# Substitutions in a nanobody against a VRR-NUC domain-containing protein

The target, a VRR-NUC domain-containing protein: MKSEHQIQSEIMLAVSQAGNKIFRSNVGKVQMIDGRWFDTGLPKGHADLYGFRPDGQVFYIEVKSETGRVRPDQINFLETMRKNGALAGIARSVEDAMEIINGKAHES

The starting nanobody: QVQLVESGGGMVQPGGSLRLSCAASGFTFGNTLMSWVRRAPGKGPEWVSTIKGGSGATSYADSVKGRFTISRDNAKNTLYLQMNSLKPEDTALYYCATDVLENGFLQFHWGQGTQVTVSS

Co-folded model of the target and the binder:
């Protein structure tokens, strides 16, 4: 069974190759190359992946394994992003992620 | 500037072997989680294998377990995928991929890929 990180990697490759910009988020603190800790400033419910289409449309994708549960803070984040004009949704596969980016998921 | 360059692909018959290489530059290789991801013609990406930095722990997709071996040589900044007992369904463009922290972003990097074709 694939982990969320492995599914994220499949999604990131597909989305990048389709001409979009996509980033993996790090919520909280990350260790920099020189060993110092950097607080990313992102809220705990921030989606795993985020980016934009060539037309500037912002998207957020929460990635879950087949059986992974979506936390309430993750739901709240996605709903907030949709209310503010982003594409946002939950993906368990590359196909799910591409549907979100193509505007087939909930829109605000 | 991060660069990933895959090589070692080619045309082989079923049951054959190939060893893929990924030359990495522009980041601290030895601490970086590295993955192989493949894309068959007309299909979406499929994760193949991952090797962690530090511990060197490996993982494999069920479809390649026992046949493929991921490894790395940190002194040469090179990632490898040894592929044995190749099958026609292994035909794909194989990419190496990693995340690099750049200005607060985990930026995803992938190479241009190396083609593996398995056919009689």
């Amino acid at each position: 069974m694939k982990s969320e990180h492995q599914i994220q990697s499949e999604i990131m490759l597909a989305v990048s190759q389709a001409g979009n910009k996509i980033f993996r988020s790090n919520v909280g603190k990350v260790q920099m190359i020189d060993g110092r800790w950097f607080d990313t400033g992102l809220p705990k419910g921030h989606a795993d992946l985020y980016g934009f289409r060539p037309d500037g449309q912002v998207f957020y994708i929460e990635v879950k394994s087949e059986t992974g549960r979506v936390r309430p803070d993750q739901i709240n984040f996605l709903e907030t992003m949709r209310k503010n004009g982003a594409l946002a949704g939950i993906a368990r596969s590359v196909e799910d992620a591409m549907e979100i980016i193509n505007g087939k998921a909930h829109e605000s | 500037q991060v660069q990933l360059v895959e090589s070692g692909g080619g045309m082989v018959q079923p049951g054959g072997s190939l060893r893929l290489s990924c030359a990495a530059s522009g980041f601290t290789f030895g601490n970086t989680l590295m993955s192989w991801v493949r894309r068959a013609p007309g299909k979406g990406p499929e994760w193949v294998s991952t090797i962690k930095g530090g511990s060197g722990a490996t993982s494999y997709a069920d479809s390649v377990k026992g046949r493929f071996t991921i490894s790395r040589d940190n002194a040469k900044n090179t990632l490898y995928l040894q592929m044995n007992s190749l099958k026609p369904e292994d035909t794909a463009l194989y990419y190496c991929a990693t995340d690099v922290l750049e200005n607060g972003f985990l930026q995803f990097h992938w190479g241009q890929g190396t083609q593996v074709t398995v056919s009689s």

The site combined a helical face of the target, including M12, L13, S16 and Q17, with neighbouring strands carrying K21, F23, R24 and Y50. The binder's framework residues V37, P45, Y95 and W110 gathered around target L13, while its CDR3 loop reached both helix and strands. Numbering runs sequentially along each chain and follows no antibody scheme.

All structures and effects on binding here are computed estimates, presumably reasonable, but never measured.

## F108N

The first variant put asparagine in place of CDR3's F108, which rested against target M12 and L13. The predicted interaction suffered badly, and no reliable bound arrangement emerged. A small polar side chain probably could not cover this hydrophobic patch.

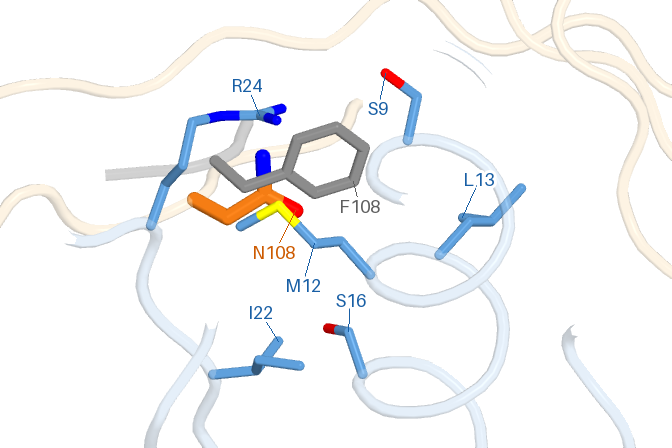
F108N near target M12, L13 and S16, with the old side chain gray, the new one orange and target residues blue. Throughout, dashed lines are the polar contacts of just the one model drawn; only those that persist from model to model count as bonds in the text.

## F105R and F108Y

Two CDR3 rings changed together: F105, which lay against target F23 and Y50, and F108, against M12 and L13. The variant was predicted to bind about as well as the baseline, which stayed in place.

Binder R105 traded packing for a hydrogen bond to target Y50. Y108 kept the old contacts and reached target S16, to which binder W110 now hydrogen-bonded. Gains and losses may have cancelled.

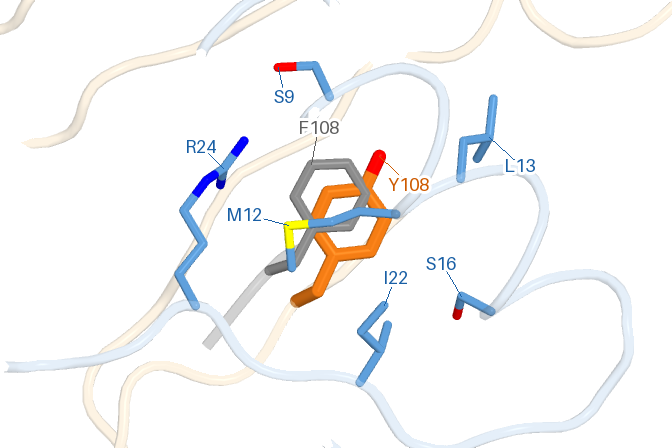
F108Y beside target M12, L13 and S16.

## G30S and F108Y

Here F108Y came with a substitution at G30, a CDR1 residue with no lasting target contact. Modelled engagement was essentially preserved, and the pair was not kept. Both additions at target S16 reappeared, while binder S30 stayed off the interface, so the contacts did not explain the flat result.

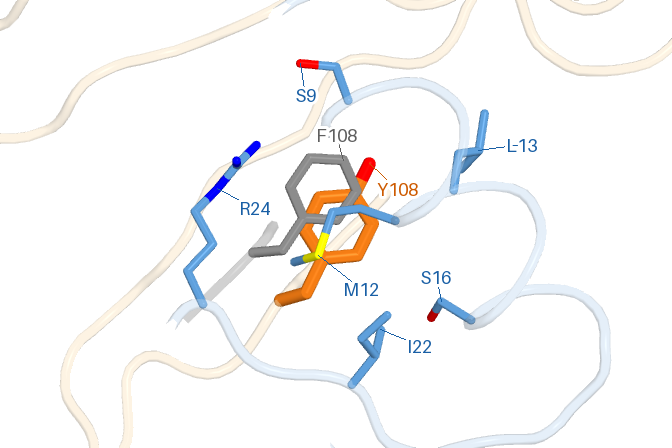
F108Y among target M12, L13, S16 and I22.

## S59H and G104V

Neither S59 in CDR2 nor G104 in CDR3 consistently met the target. With both replaced, predicted affinity stayed about level, and the baseline held. Binder H59 only grazed target Q6, and V104 brushed target F38, probably too lightly to matter.

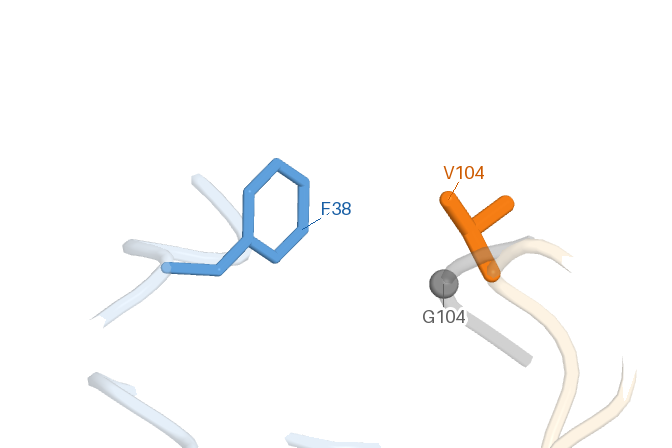
G104V with target F38.

## D99A and F108Y

This variant combined F108Y with alanine at CDR3's D99, which had formed a salt bridge with target R24. Its computed grip neither tightened nor loosened appreciably, leaving the starting design as the baseline.

Binder A99 hardly reached R24. Y108 and W110 again engaged target S16, and binder T50 gained a hydrogen bond to target H5, perhaps offsetting the lost salt bridge.

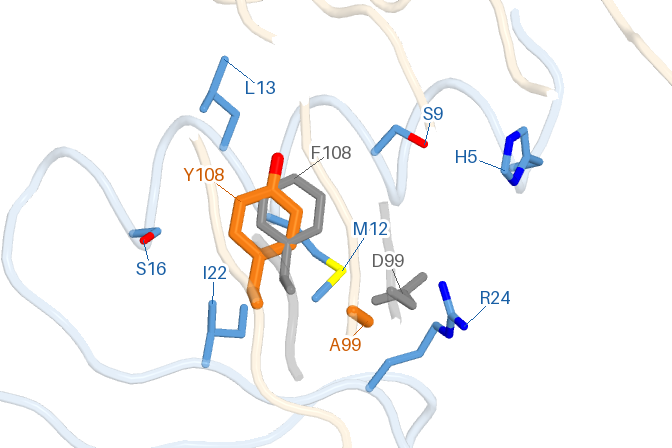
F108Y and D99A with target H5, M12, S16 and R24.

## F108Y

On its own, F108Y added just a hydroxyl to the ring covering target M12 and L13. The change was predicted to help, and this variant became the baseline.

Tyrosine retained that packing and extended it to target S16, while binder W110 gained its hydrogen bond to the same serine. A ring with a polar tip seemed to suit a hydrophobic patch with a polar rim. Its earlier companion substitutions may have masked the benefit.

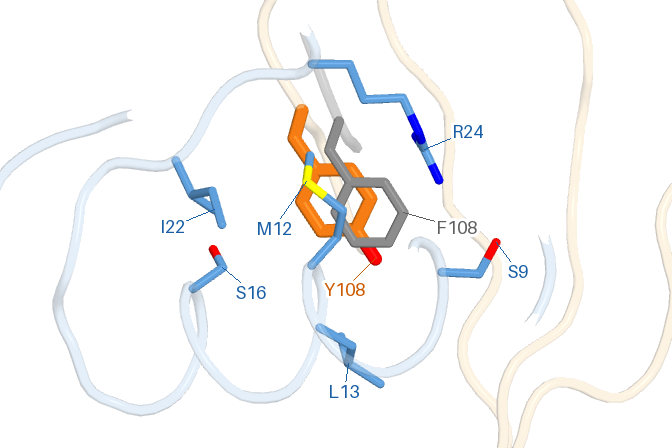
F108Y against target M12, L13 and S16.

## D99A and Y108F

Alanine replaced binder D99, the partner of target R24, while Y108, on target M12, L13 and S16, reverted to phenylalanine. The modelled interaction suffered greatly, and the baseline stood.

F108 still touched all three residues, but the salt bridge disappeared, as did the hydrogen bond from binder W110 to S16. New contacts, including a backbone hydrogen bond between binder L106 and target R24, apparently could not compensate.

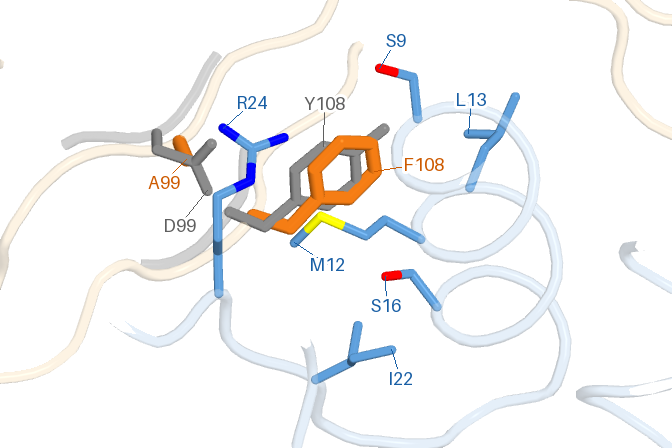
Y108F and D99A with target M12, L13, S16 and R24.

## F29I and L33D

These substitutions replaced two hydrophobic CDR1 residues, neither in steady contact with the target. The resulting binder was predicted to be more potent than the baseline, and both were carried forward.

Neither I29 nor D33 settled against the target, so direct contacts offered no explanation. An effect on loop shape was possible, but neither substitution was tested alone.

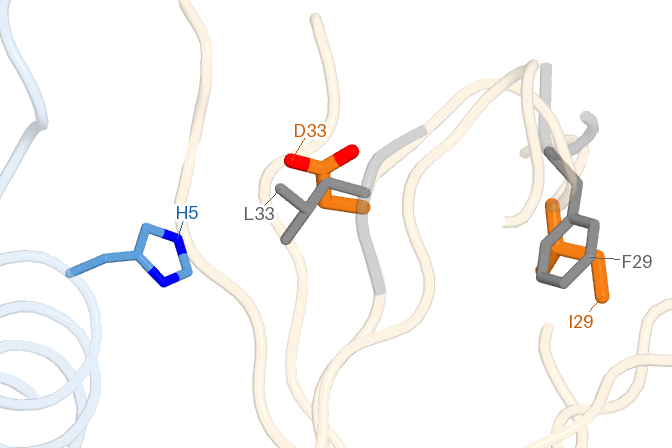
L33D and F29I with target H5.

## L106Q and Y108D

In CDR3, L106 skimmed target F23, while Y108 covered target M12, L13 and S16 and, in this baseline, hydrogen-bonded to the L13 backbone. With glutamine and aspartate in their places, predicted affinity fell sharply, and the pair was dropped.

Binder Q106 made a backbone hydrogen bond with target R24, and D108 formed a salt bridge to it. However, D108 packed only against M12, and binder W110 lost its contact with target Q17 and its bond to S16. The new polar pairings were probably a poor trade for aromatic coverage of the helix.

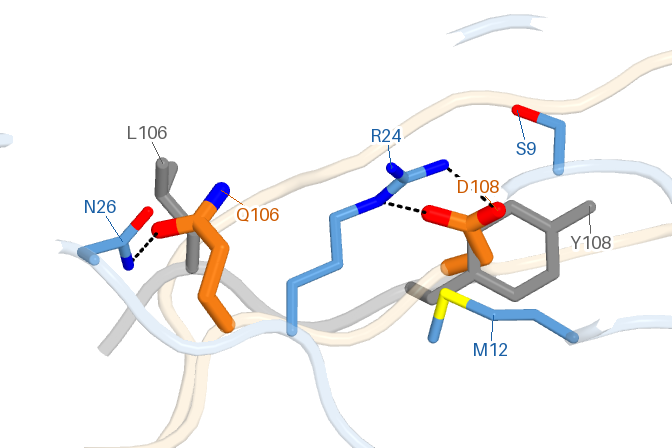
Y108D and L106Q with target M12, R24 and N26, the old binder overlaid on the new pose.

## Y108V

Valine alone replaced binder Y108 over target M12, L13 and S16. The computed grip loosened drastically, so tyrosine stayed. The variant could not be placed on the target with confidence. Hydrophobicity alone seemed insufficient, presumably because valine lacked a ring's reach and breadth.

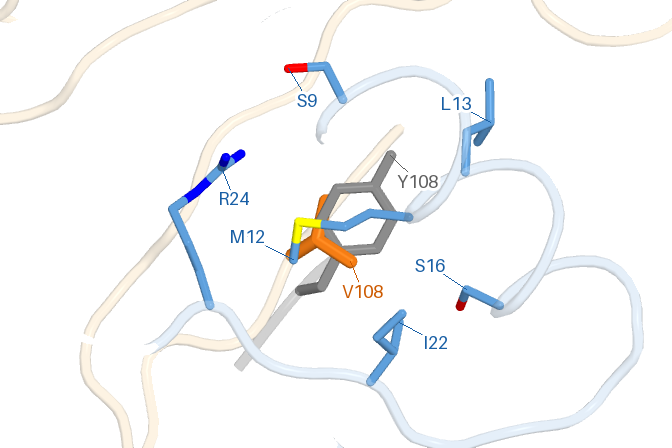
Y108V near target M12, L13 and S16.

## D99R and Y108F

This pair reversed the charge of binder D99, opposite target R24, and removed the hydroxyl from Y108 on the target helix. It was predicted to hurt considerably and was not kept.

R99 packed against target M12 and R24, bringing two positive charges close together. F108 held M12 and L13 but lost S16, and binder W110 lost its hydrogen bond there. Repulsion and missing hydrogen bonds may both have contributed.

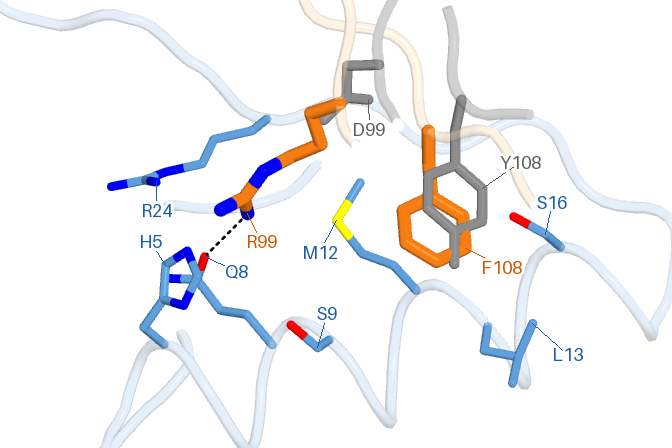
Y108F and D99R with target M12, L13, S16 and R24.

## D99W and Y108V

Tryptophan replaced the binder's salt-bridging D99, and valine replaced its helix-covering Y108. The predicted interaction was much weaker than the baseline's, and neither was retained.

W99 lay against target M12 and R24, and binder L106 and Q107 gained strand contacts, but V108 reached only M12. Added bulk at 99 apparently could not stand in for the ring at 108.

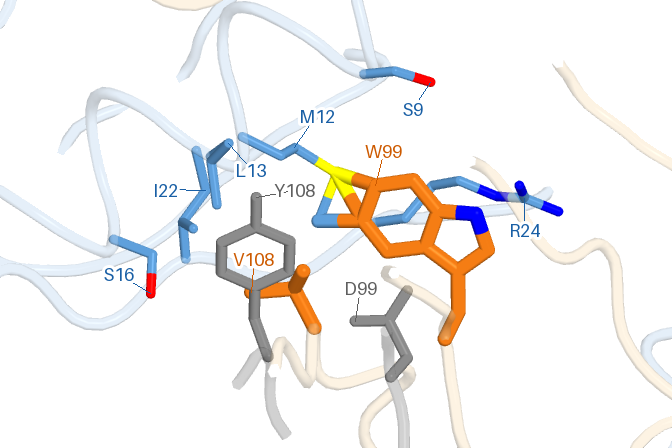
Y108V and D99W with target M12, L13 and R24.

## A57Y and L106Y

Tyrosines replaced CDR2's A57, which had no persistent target contact, and CDR3's L106, which grazed target F23. Expected binding was about equal to that of the baseline, which remained. Y57 found no partner, and Y106 only brushed target F23, R24 and N26, so neither ring seemed to bury much surface.

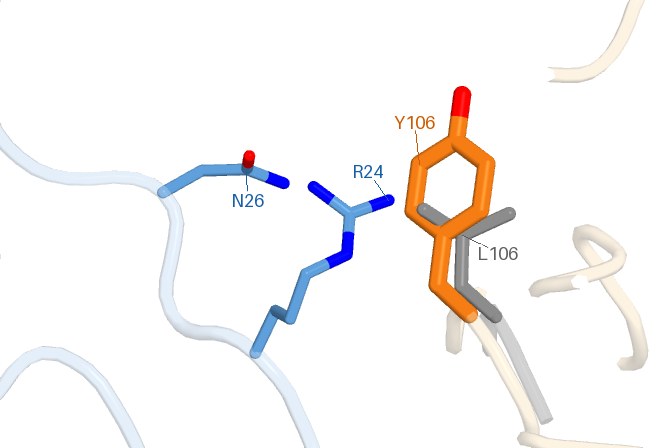
L106Y near target R24 and N26.

## D99E and Y108R

Glutamate lengthened the binder's acid facing target R24, while arginine replaced Y108 on target M12, L13 and S16. Modelled engagement was severely impaired, and the pair was set aside.

There was no dependable pose to inspect. A charge over the hydrophobic patch was a plausible cause, though the effect of D99E could not be separated.

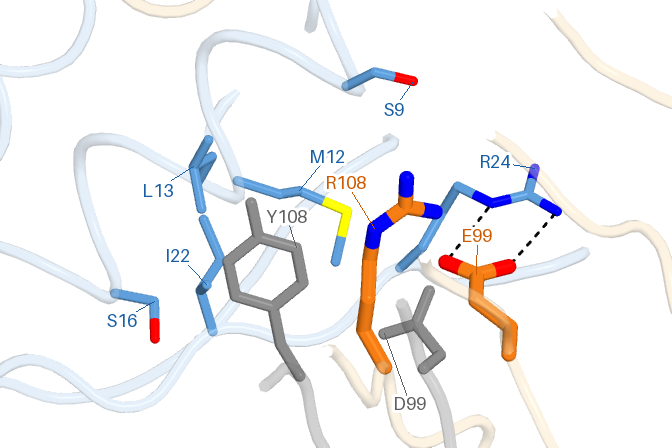
Y108R and D99E with target M12, L13, S16 and R24.

## D99T and Q107D

This variant removed the acid at binder D99, which paired with target R24, and introduced one at Q107, a CDR3 residue without a steady partner. Predicted affinity increased, making this the baseline.

T99 hydrogen-bonded to target R24 and packed against it and M12. D107 formed a salt bridge with target K21 and leaned on F23, while binder W47 and T50 picked up target H5, and binder F105 met target Y50. The pair probably helped by engaging K21 without abandoning R24, though neither substitution could be credited alone.

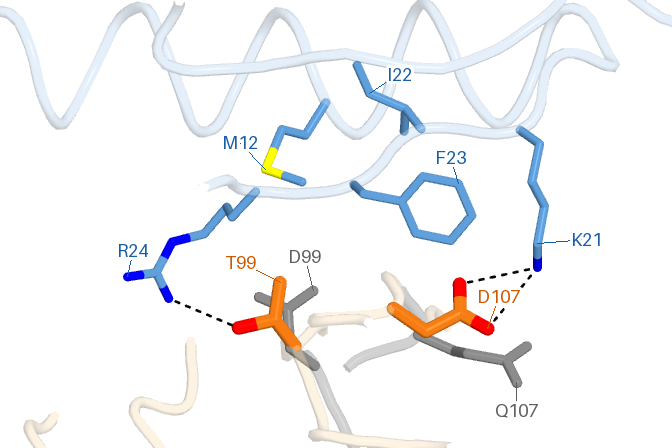
D99T and Q107D with target M12, K21, F23 and R24.

## F105R and D107E

Arginine replaced binder F105, which rested on target F23 and Y50, and glutamate replaced D107, the partner of target K21. The predicted grip hardly changed, and the baseline was kept.

E107 preserved the salt bridge and F23 contact, while R105 packed against F23 alone. Binder Y108 gained a backbone hydrogen bond with target I22, but binder T50 lost its bond to target H5, perhaps an even exchange.

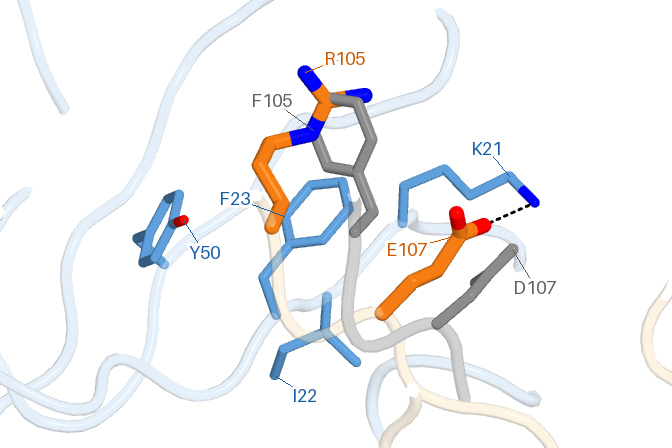
D107E and F105R with target K21, I22, F23 and Y50.

## F29I, L33D, D99T, Q107D and F108Y together

The best design carried these five substitutions and was predicted to bind far better than the start, with a confidently modelled interface.

Its sequence: QVQLVESGGGMVQPGGSLRLSCAASGFTIGNTDMSWVRRAPGKGPEWVSTIKGGSGATSYADSVKGRFTISRDNAKNTLYLQMNSLKPEDTALYYCATTVLENGFLDYHWGQGTQVTVSS

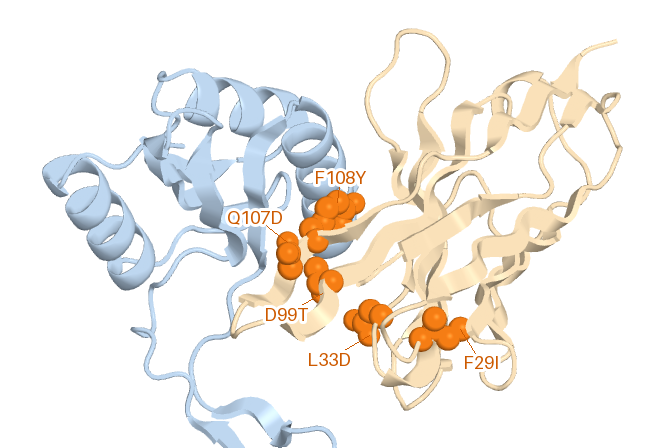
The whole final complex, with the target pale blue, the binder pale orange and side chains that differ from the start as orange spheres.

## What this target wants from a binder

The predictions favored, above all, an aromatic ring at binder position 108 over target M12 and L13, preferably tyrosine, which came with a hydrogen bond from binder W110 to target S16. The binder's V37, P45, W47, Y95 and W110 covered the helix, with R39 and Y95 hydrogen-bonding to target Q17, although these framework positions were never varied.

Along the strands, the favored combination was threonine at binder 99, facing target R24, and an acid at 107, facing target K21. Binder 105 tolerated arginine as well as phenylalanine in the pairs tried. The CDR1 pair I29 and D33 was also favored, for reasons the contacts did not reveal.

The predictions argued against small or charged residues at binder 108 and, less directly, against a positive charge at 99. Enlarging residues at the fringe of the interface brought no clear predicted gain.